Mutating an antibody Fv against the molybdopterin synthase sulfur carrier subunit

The target is a bacterial molybdopterin synthase sulfur carrier subunit.

Target sequence: MKLRVLLFAQCSDIVGSRKVDLDLPDGSTVQDLMDHFSAKYPPMKKLDRSIMLSVNQEYVEREQLLKDGDEVAVITPVSGG

Starting Fv, numbered sequentially along each chain: VH: QVQLQESGPGLVKPSETLSLTCTVSGFSVENEDLHWVRQAPGKGLEWLGVILSENVALYNTPFTSRLTISVDTSKNQFSLKLSSVTAADTAVYYCARVDEETGWHWGQGTLVTVSS VL: EIVLTQSPDFQSVTPKEKVTITCRASQSVDDNLHWYQQKPDQSPKLLIKHASTLQSGIPSRFSGSGSGTDFTLTINSLEAEDAATYYCQQSEIYPLTFGQGTKLEIK

All structures and binding changes here come from a model's prediction of each variant's interface, not from measurement.

The first design carries light E92D. Light Glu92, in CDR-L3, rests against target Arg49, forms a salt bridge with it and hydrogen-bonds to target Ser50. Predicted binding is essentially unchanged, so the starting Fv remains the running best. The shorter aspartate keeps the salt bridge and the backbone hydrogen bond, and light Asp30 also pairs with Arg49. Either acid seems to serve here.

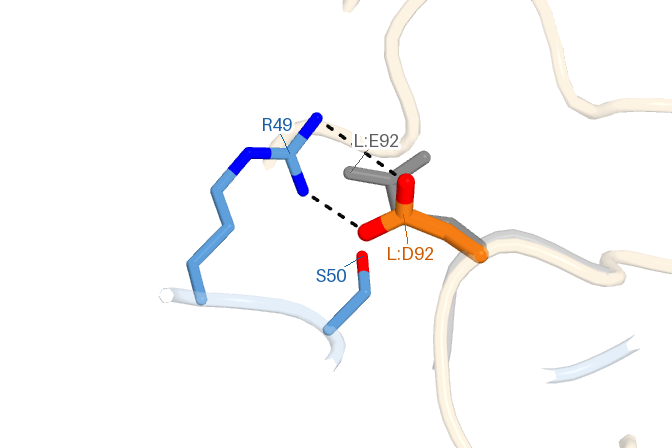
Light E92D beside target Arg49 and Ser50, with the old side chain gray, the new one orange and target residues blue. Only one of the repeated predictions is pictured each time, with dashes for its possible hydrogen bonds; the text goes by what most predictions agree on, which may be fewer bonds.

Next, heavy D33E, L52I and V56Y come with light E92G. Heavy Asp33 touches target Val78, heavy Leu52 and Val56 share target Phe8 and Ile75, and light Glu92 holds Arg49 and Ser50. This is a far poorer predicted binder and is dropped. The model cannot place it reliably, so there are no new contacts to show which mutation is responsible.

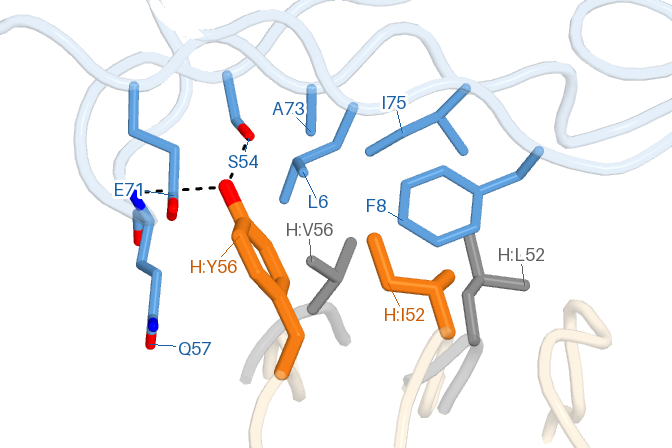
Heavy V56Y and L52I near target Phe8, Ala73 and Ile75.

Heavy E54F changes a CDR-H2 glutamate that has no consistent contact with the target. Predicted affinity is higher, and this becomes the running best. The phenylalanine lies against target Leu6, Phe8, Arg18 and Lys19, and heavy Asn31 gains a hydrogen bond to Arg18. The ring probably buries both hydrophobic residues and the aliphatic stems of the basic ones, outweighing the loss of heavy-chain contacts with target Ile75 and Gly81.

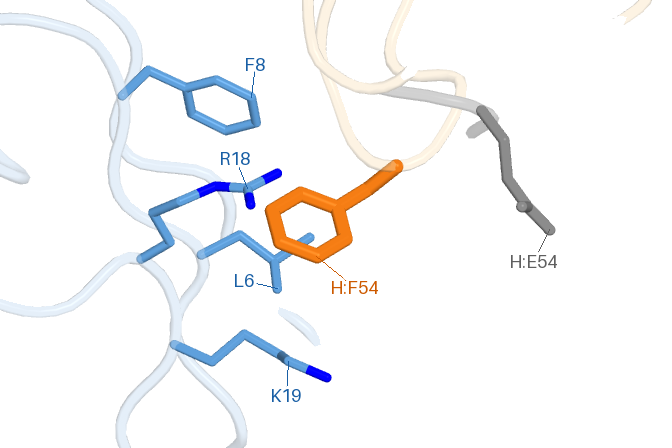
Heavy E54F with target Leu6, Phe8, Arg18 and Lys19.

Heavy F54T then swaps the ring on that patch for a small, branched, polar side chain. Predicted binding is much weaker, so Phe54 stays. No dependable pose emerges, but threonine is presumably too short and too polar to cover the same surface.

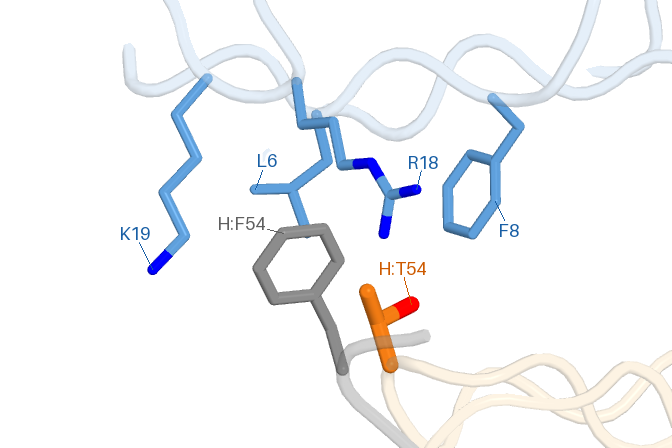
Heavy F54T with target Leu6, Phe8, Arg18 and Lys19.

Another design combines heavy D33M and S53Q with light S91A and I93P. Heavy Asp33 touches target Val78, heavy Ser53 hydrogen-bonds to Arg18, light Ser91 grazes Pro77 through Ser79, and light Ile93 leans on Ser50. The set is predicted to destabilize the complex severely and is discarded. Its binding mode is uncertain, and the mutations' effects cannot be separated.

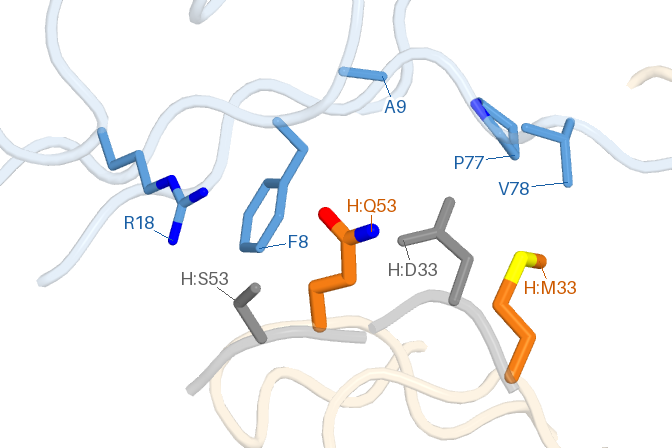
Heavy S53Q and D33M near target Phe8, Arg18 and Val78.

Heavy D33W and G103N are tried with light E92S and Y94L. Heavy Asp33 meets target Val78 and heavy Gly103 skims Gly80, while light Glu92 engages Arg49 and Ser50 and light Tyr94 lies along Ile75, Thr76 and Pro77. Predicted affinity is far lower, and the running best stands. With no trustworthy pose, crowding by tryptophan, the lost charge and the lost tyrosine ring are all just possibilities.

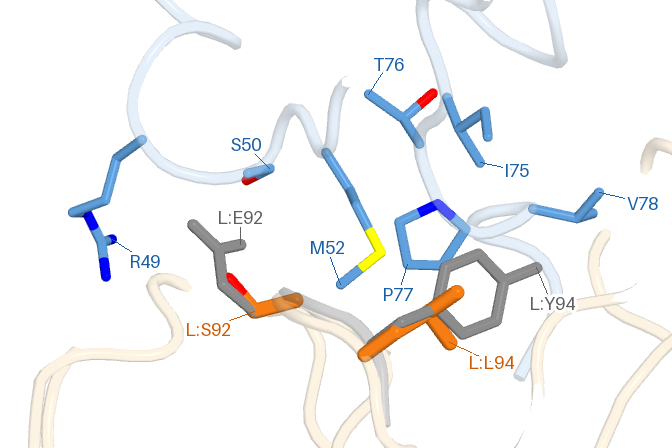
Light Y94L and E92S, overlaid on the earlier design's pose, with target Arg49, Ser50 and Ile75 through Val78.

The next design has heavy V56N and V98A plus light N32H and E92Q. Heavy Val56 touches target Phe8, heavy Val98 touches Val78, light Asn32 just reaches Ser79, and light Glu92 pairs with Arg49. Together they are predicted to impair binding, and none is kept. Heavy Asn56 still meets Phe8 and light His32 settles against Ser79, but heavy Ala98 loses Val78 and light Gln92 retains only the backbone hydrogen bond to Ser50. The missing salt bridge is one plausible cost.

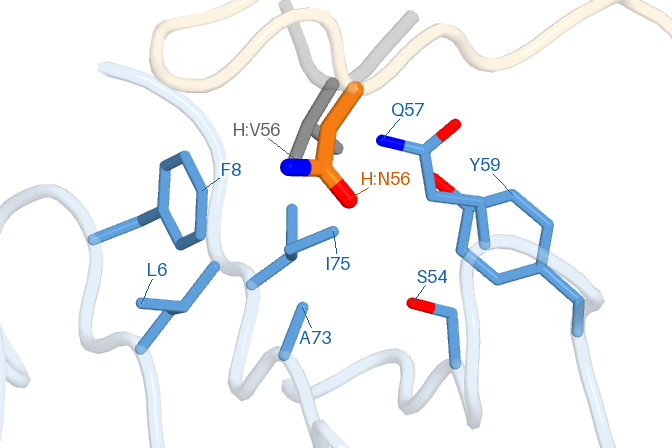
Heavy V56N near target Phe8, Gln57, Tyr59 and Ile75.

Light S91R is now paired with light E92D. Ser91 sits at the edge of target Pro77, Val78 and Ser79, and Glu92 binds target Arg49 and Ser50. The result is a better predicted binder, and both mutations join the running best. Light Asp92 and Asp30 each form a salt bridge with Arg49, and light Asn32 picks up Val78. E92D alone was neutral in the starting Fv, which points toward the arginine or the combination. Arg91 only brushes Pro77 and Val78, however, so its own contacts do not explain the gain.

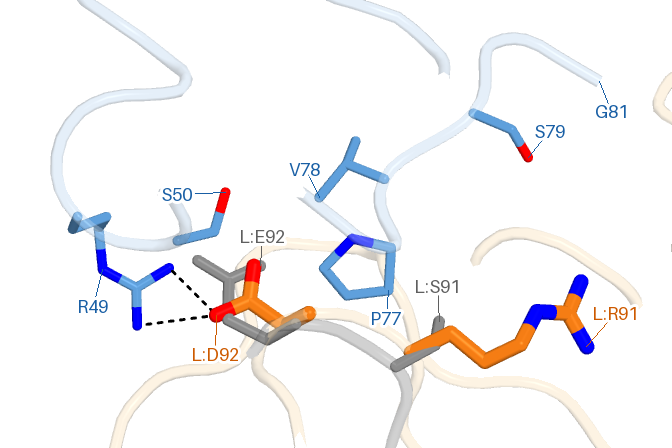
Light E92D and S91R with target Arg49, Ser50 and Pro77 through Ser79.

Further along CDR-L3 come light I93Y and Y94V. Ile93 touches target Ser50, and Tyr94 here spans target Met52, Ile75, Thr76 and Pro77. Predicted binding is far weaker, and the pair is rejected. The model finds no convincing arrangement. Valine may be too small to replace the ring, or tyrosine may fit poorly at 93.

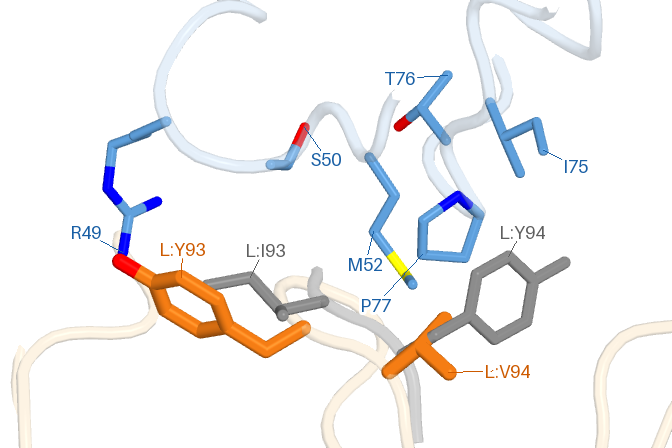
Light Y94V and I93Y, overlaid on the earlier design's pose, with target Ser50, Met52 and Ile75 through Pro77.

Light D30G accompanies the reversion light R91S. Asp30 pairs with target Arg49, while Arg91 has only glancing contact with target Pro77 and Val78. Predicted affinity is lower, so Asp30 and Arg91 remain. Gly30 hardly reaches Arg49, and Val78 trades light Asn32 for heavy Asp33, Val98 and Glu100. Losing the salt bridge could account for the drop, but so could losing the arginine.

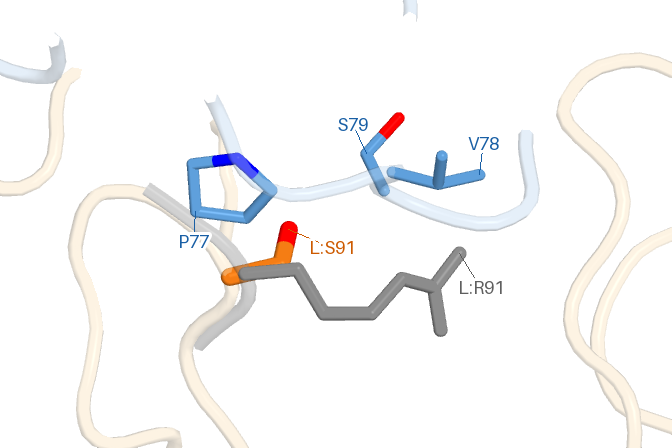
Light R91S beside target Pro77, Val78 and Ser79.

Heavy V98F enlarges a CDR-H3 residue that has no persistent target contact in the running best. Predicted affinity is about the same, and valine is retained. The phenylalanine reaches target Gly81, and light Asp92 gains hydrogen bonds to Ser50. A terminal glycine offers little surface to bury, which may be why the added contact brings no clear benefit.

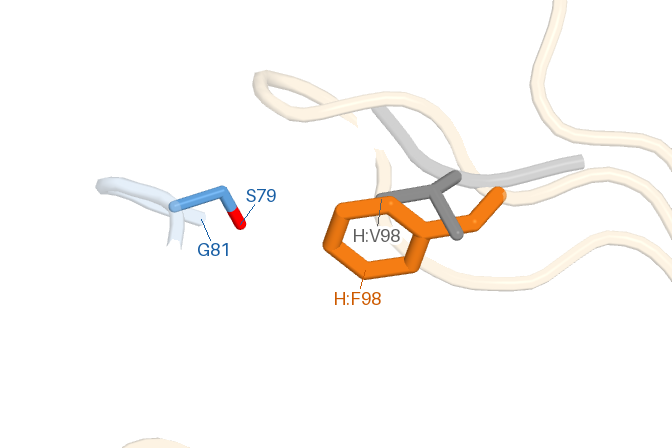
Heavy V98F near target Ser79 and Gly81.

Heavy S53D and W104Y are combined with light S28N and I93L. Heavy Ser53 lightly touches target Phe8 and Arg18, heavy Trp104 has no regular target contact, light Ser28 makes a backbone hydrogen bond to Arg49, and light Ile93 rests on Ser50. This set is predicted to stabilize the complex and becomes the running best. Heavy Asp53 sits against Phe8 and Arg18 and forms a salt bridge with the latter, while the other mutated positions behave as before. Light Asp92 also gains hydrogen bonds to Ser50, and heavy Glu100 meets target Gly80 and is no longer near the like-charged target Asp13. The new charge pair is an attractive explanation, though no design isolates it.

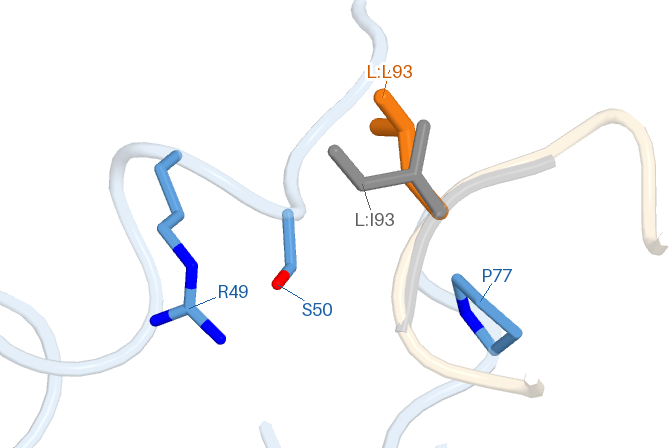
Light I93L with target Arg49, Ser50 and Pro77.

Heavy N31Y and light R91I alter two peripheral residues, the asparagine grazing target Arg18 and the arginine grazing Pro77 and Val78. The design is a poorer predicted binder and is set aside. Heavy Tyr31 now lies against Arg18 and light Ile91 against Ser79, while heavy Glu100 loses Gly80. These contacts give no clear reason, although the result again fits a useful role for light Arg91.

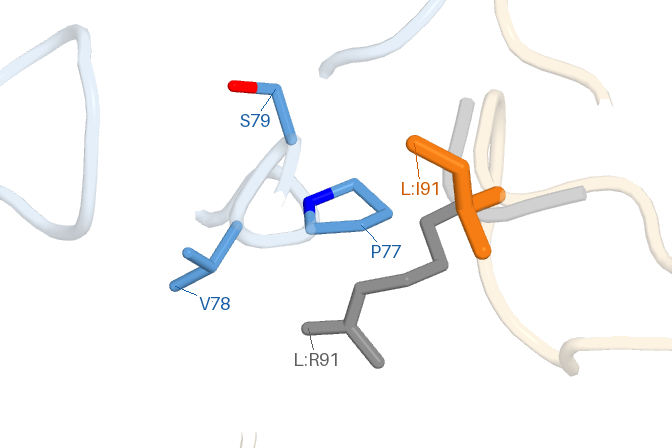
Light R91I beside target Pro77, Val78 and Ser79.

Heavy L58I is tested with light Y94L. Heavy Leu58 covers target Met52 and Tyr59, and light Tyr94 covers Ile75 through Pro77. The pair is predicted to impair binding greatly, leaving the running best unchanged. No reliable pose is available. Every design replacing Tyr94 fares badly, suggesting that its ring matters, but each has other mutations, and the altered branching at heavy 58 could also hurt.

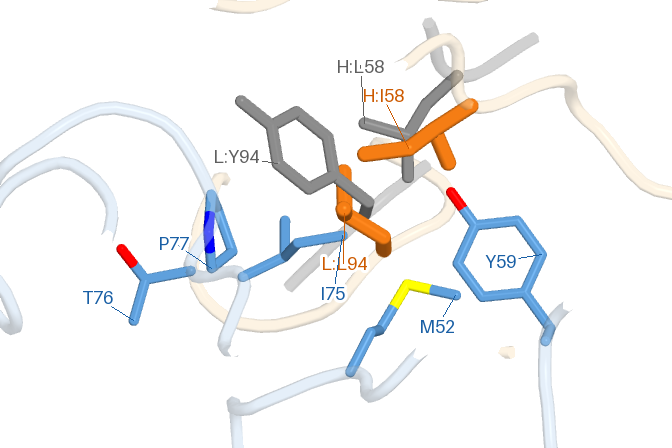
Light Y94L and heavy L58I with target Met52, Tyr59 and Ile75 through Pro77.

Heavy F54E and E101D come with light D30S and D92S. Heavy Phe54 occupies the patch around target Phe8, heavy Glu101 makes no lasting target contact, and both light aspartates pair with Arg49. Predicted binding is much weaker, and the mutations are not carried forward. Heavy Glu54, heavy Asp101 and light Ser30 have no stable target contacts, light Ser92 only skims the surface, and heavy Asp53 loses its salt bridge to Arg18. Giving up the aromatic anchor and these charge pairs together probably explains the size of the loss.

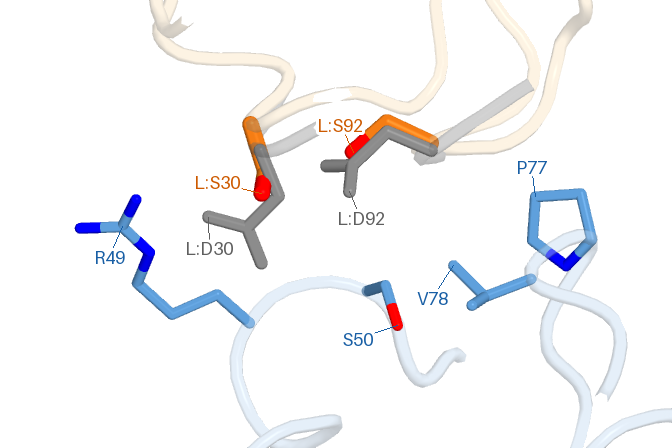
Light D92S and D30S with target Arg49, Ser50, Pro77 and Val78.

The best design overall carries heavy S53D, E54F and W104Y with light S28N, S91R, E92D and I93L. It is a far better predicted binder than the starting Fv, and its interface is modelled with confidence.

Final sequence: VH: QVQLQESGPGLVKPSETLSLTCTVSGFSVENEDLHWVRQAPGKGLEWLGVILDFNVALYNTPFTSRLTISVDTSKNQFSLKLSSVTAADTAVYYCARVDEETGYHWGQGTLVTVSS VL: EIVLTQSPDFQSVTPKEKVTITCRASQNVDDNLHWYQQKPDQSPKLLIKHASTLQSGIPSRFSGSGSGTDFTLTINSLEAEDAATYYCQQRDLYPLTFGQGTKLEIK

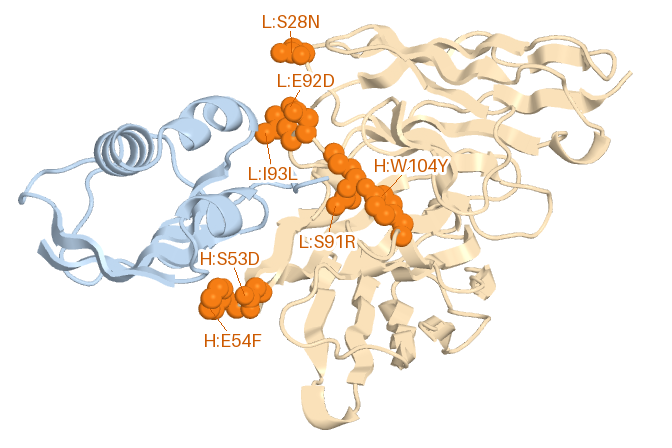
The final complex, with the target pale blue, the binder pale orange and side chains that differ from the start as orange spheres.

Against this target, the predictions favor a large hydrophobic ring at heavy 54, covering target Leu6, Phe8, Arg18 and Lys19. That is the best-supported lesson, since single mutations test it. Nearby, the best design keeps aliphatic residues at heavy 52 and 56 against Phe8, and leucine at heavy 58 against Met52 and Tyr59.

On the less direct evidence of combined mutations, the predictions also favor acids facing the target's arginines: heavy 53 for Arg18, and light 30 and 92 for Arg49. They favor tyrosine at light 94 along target Ile75 through Pro77, and arginine at light 91 for reasons the contacts leave open. They argue against threonine or glutamate at heavy 54, smaller aliphatic residues at light 94, and neutralizing the acids around Arg49. Adding bulky side chains against the target's tail at Ser79 or Gly81 shows no predicted benefit in these designs.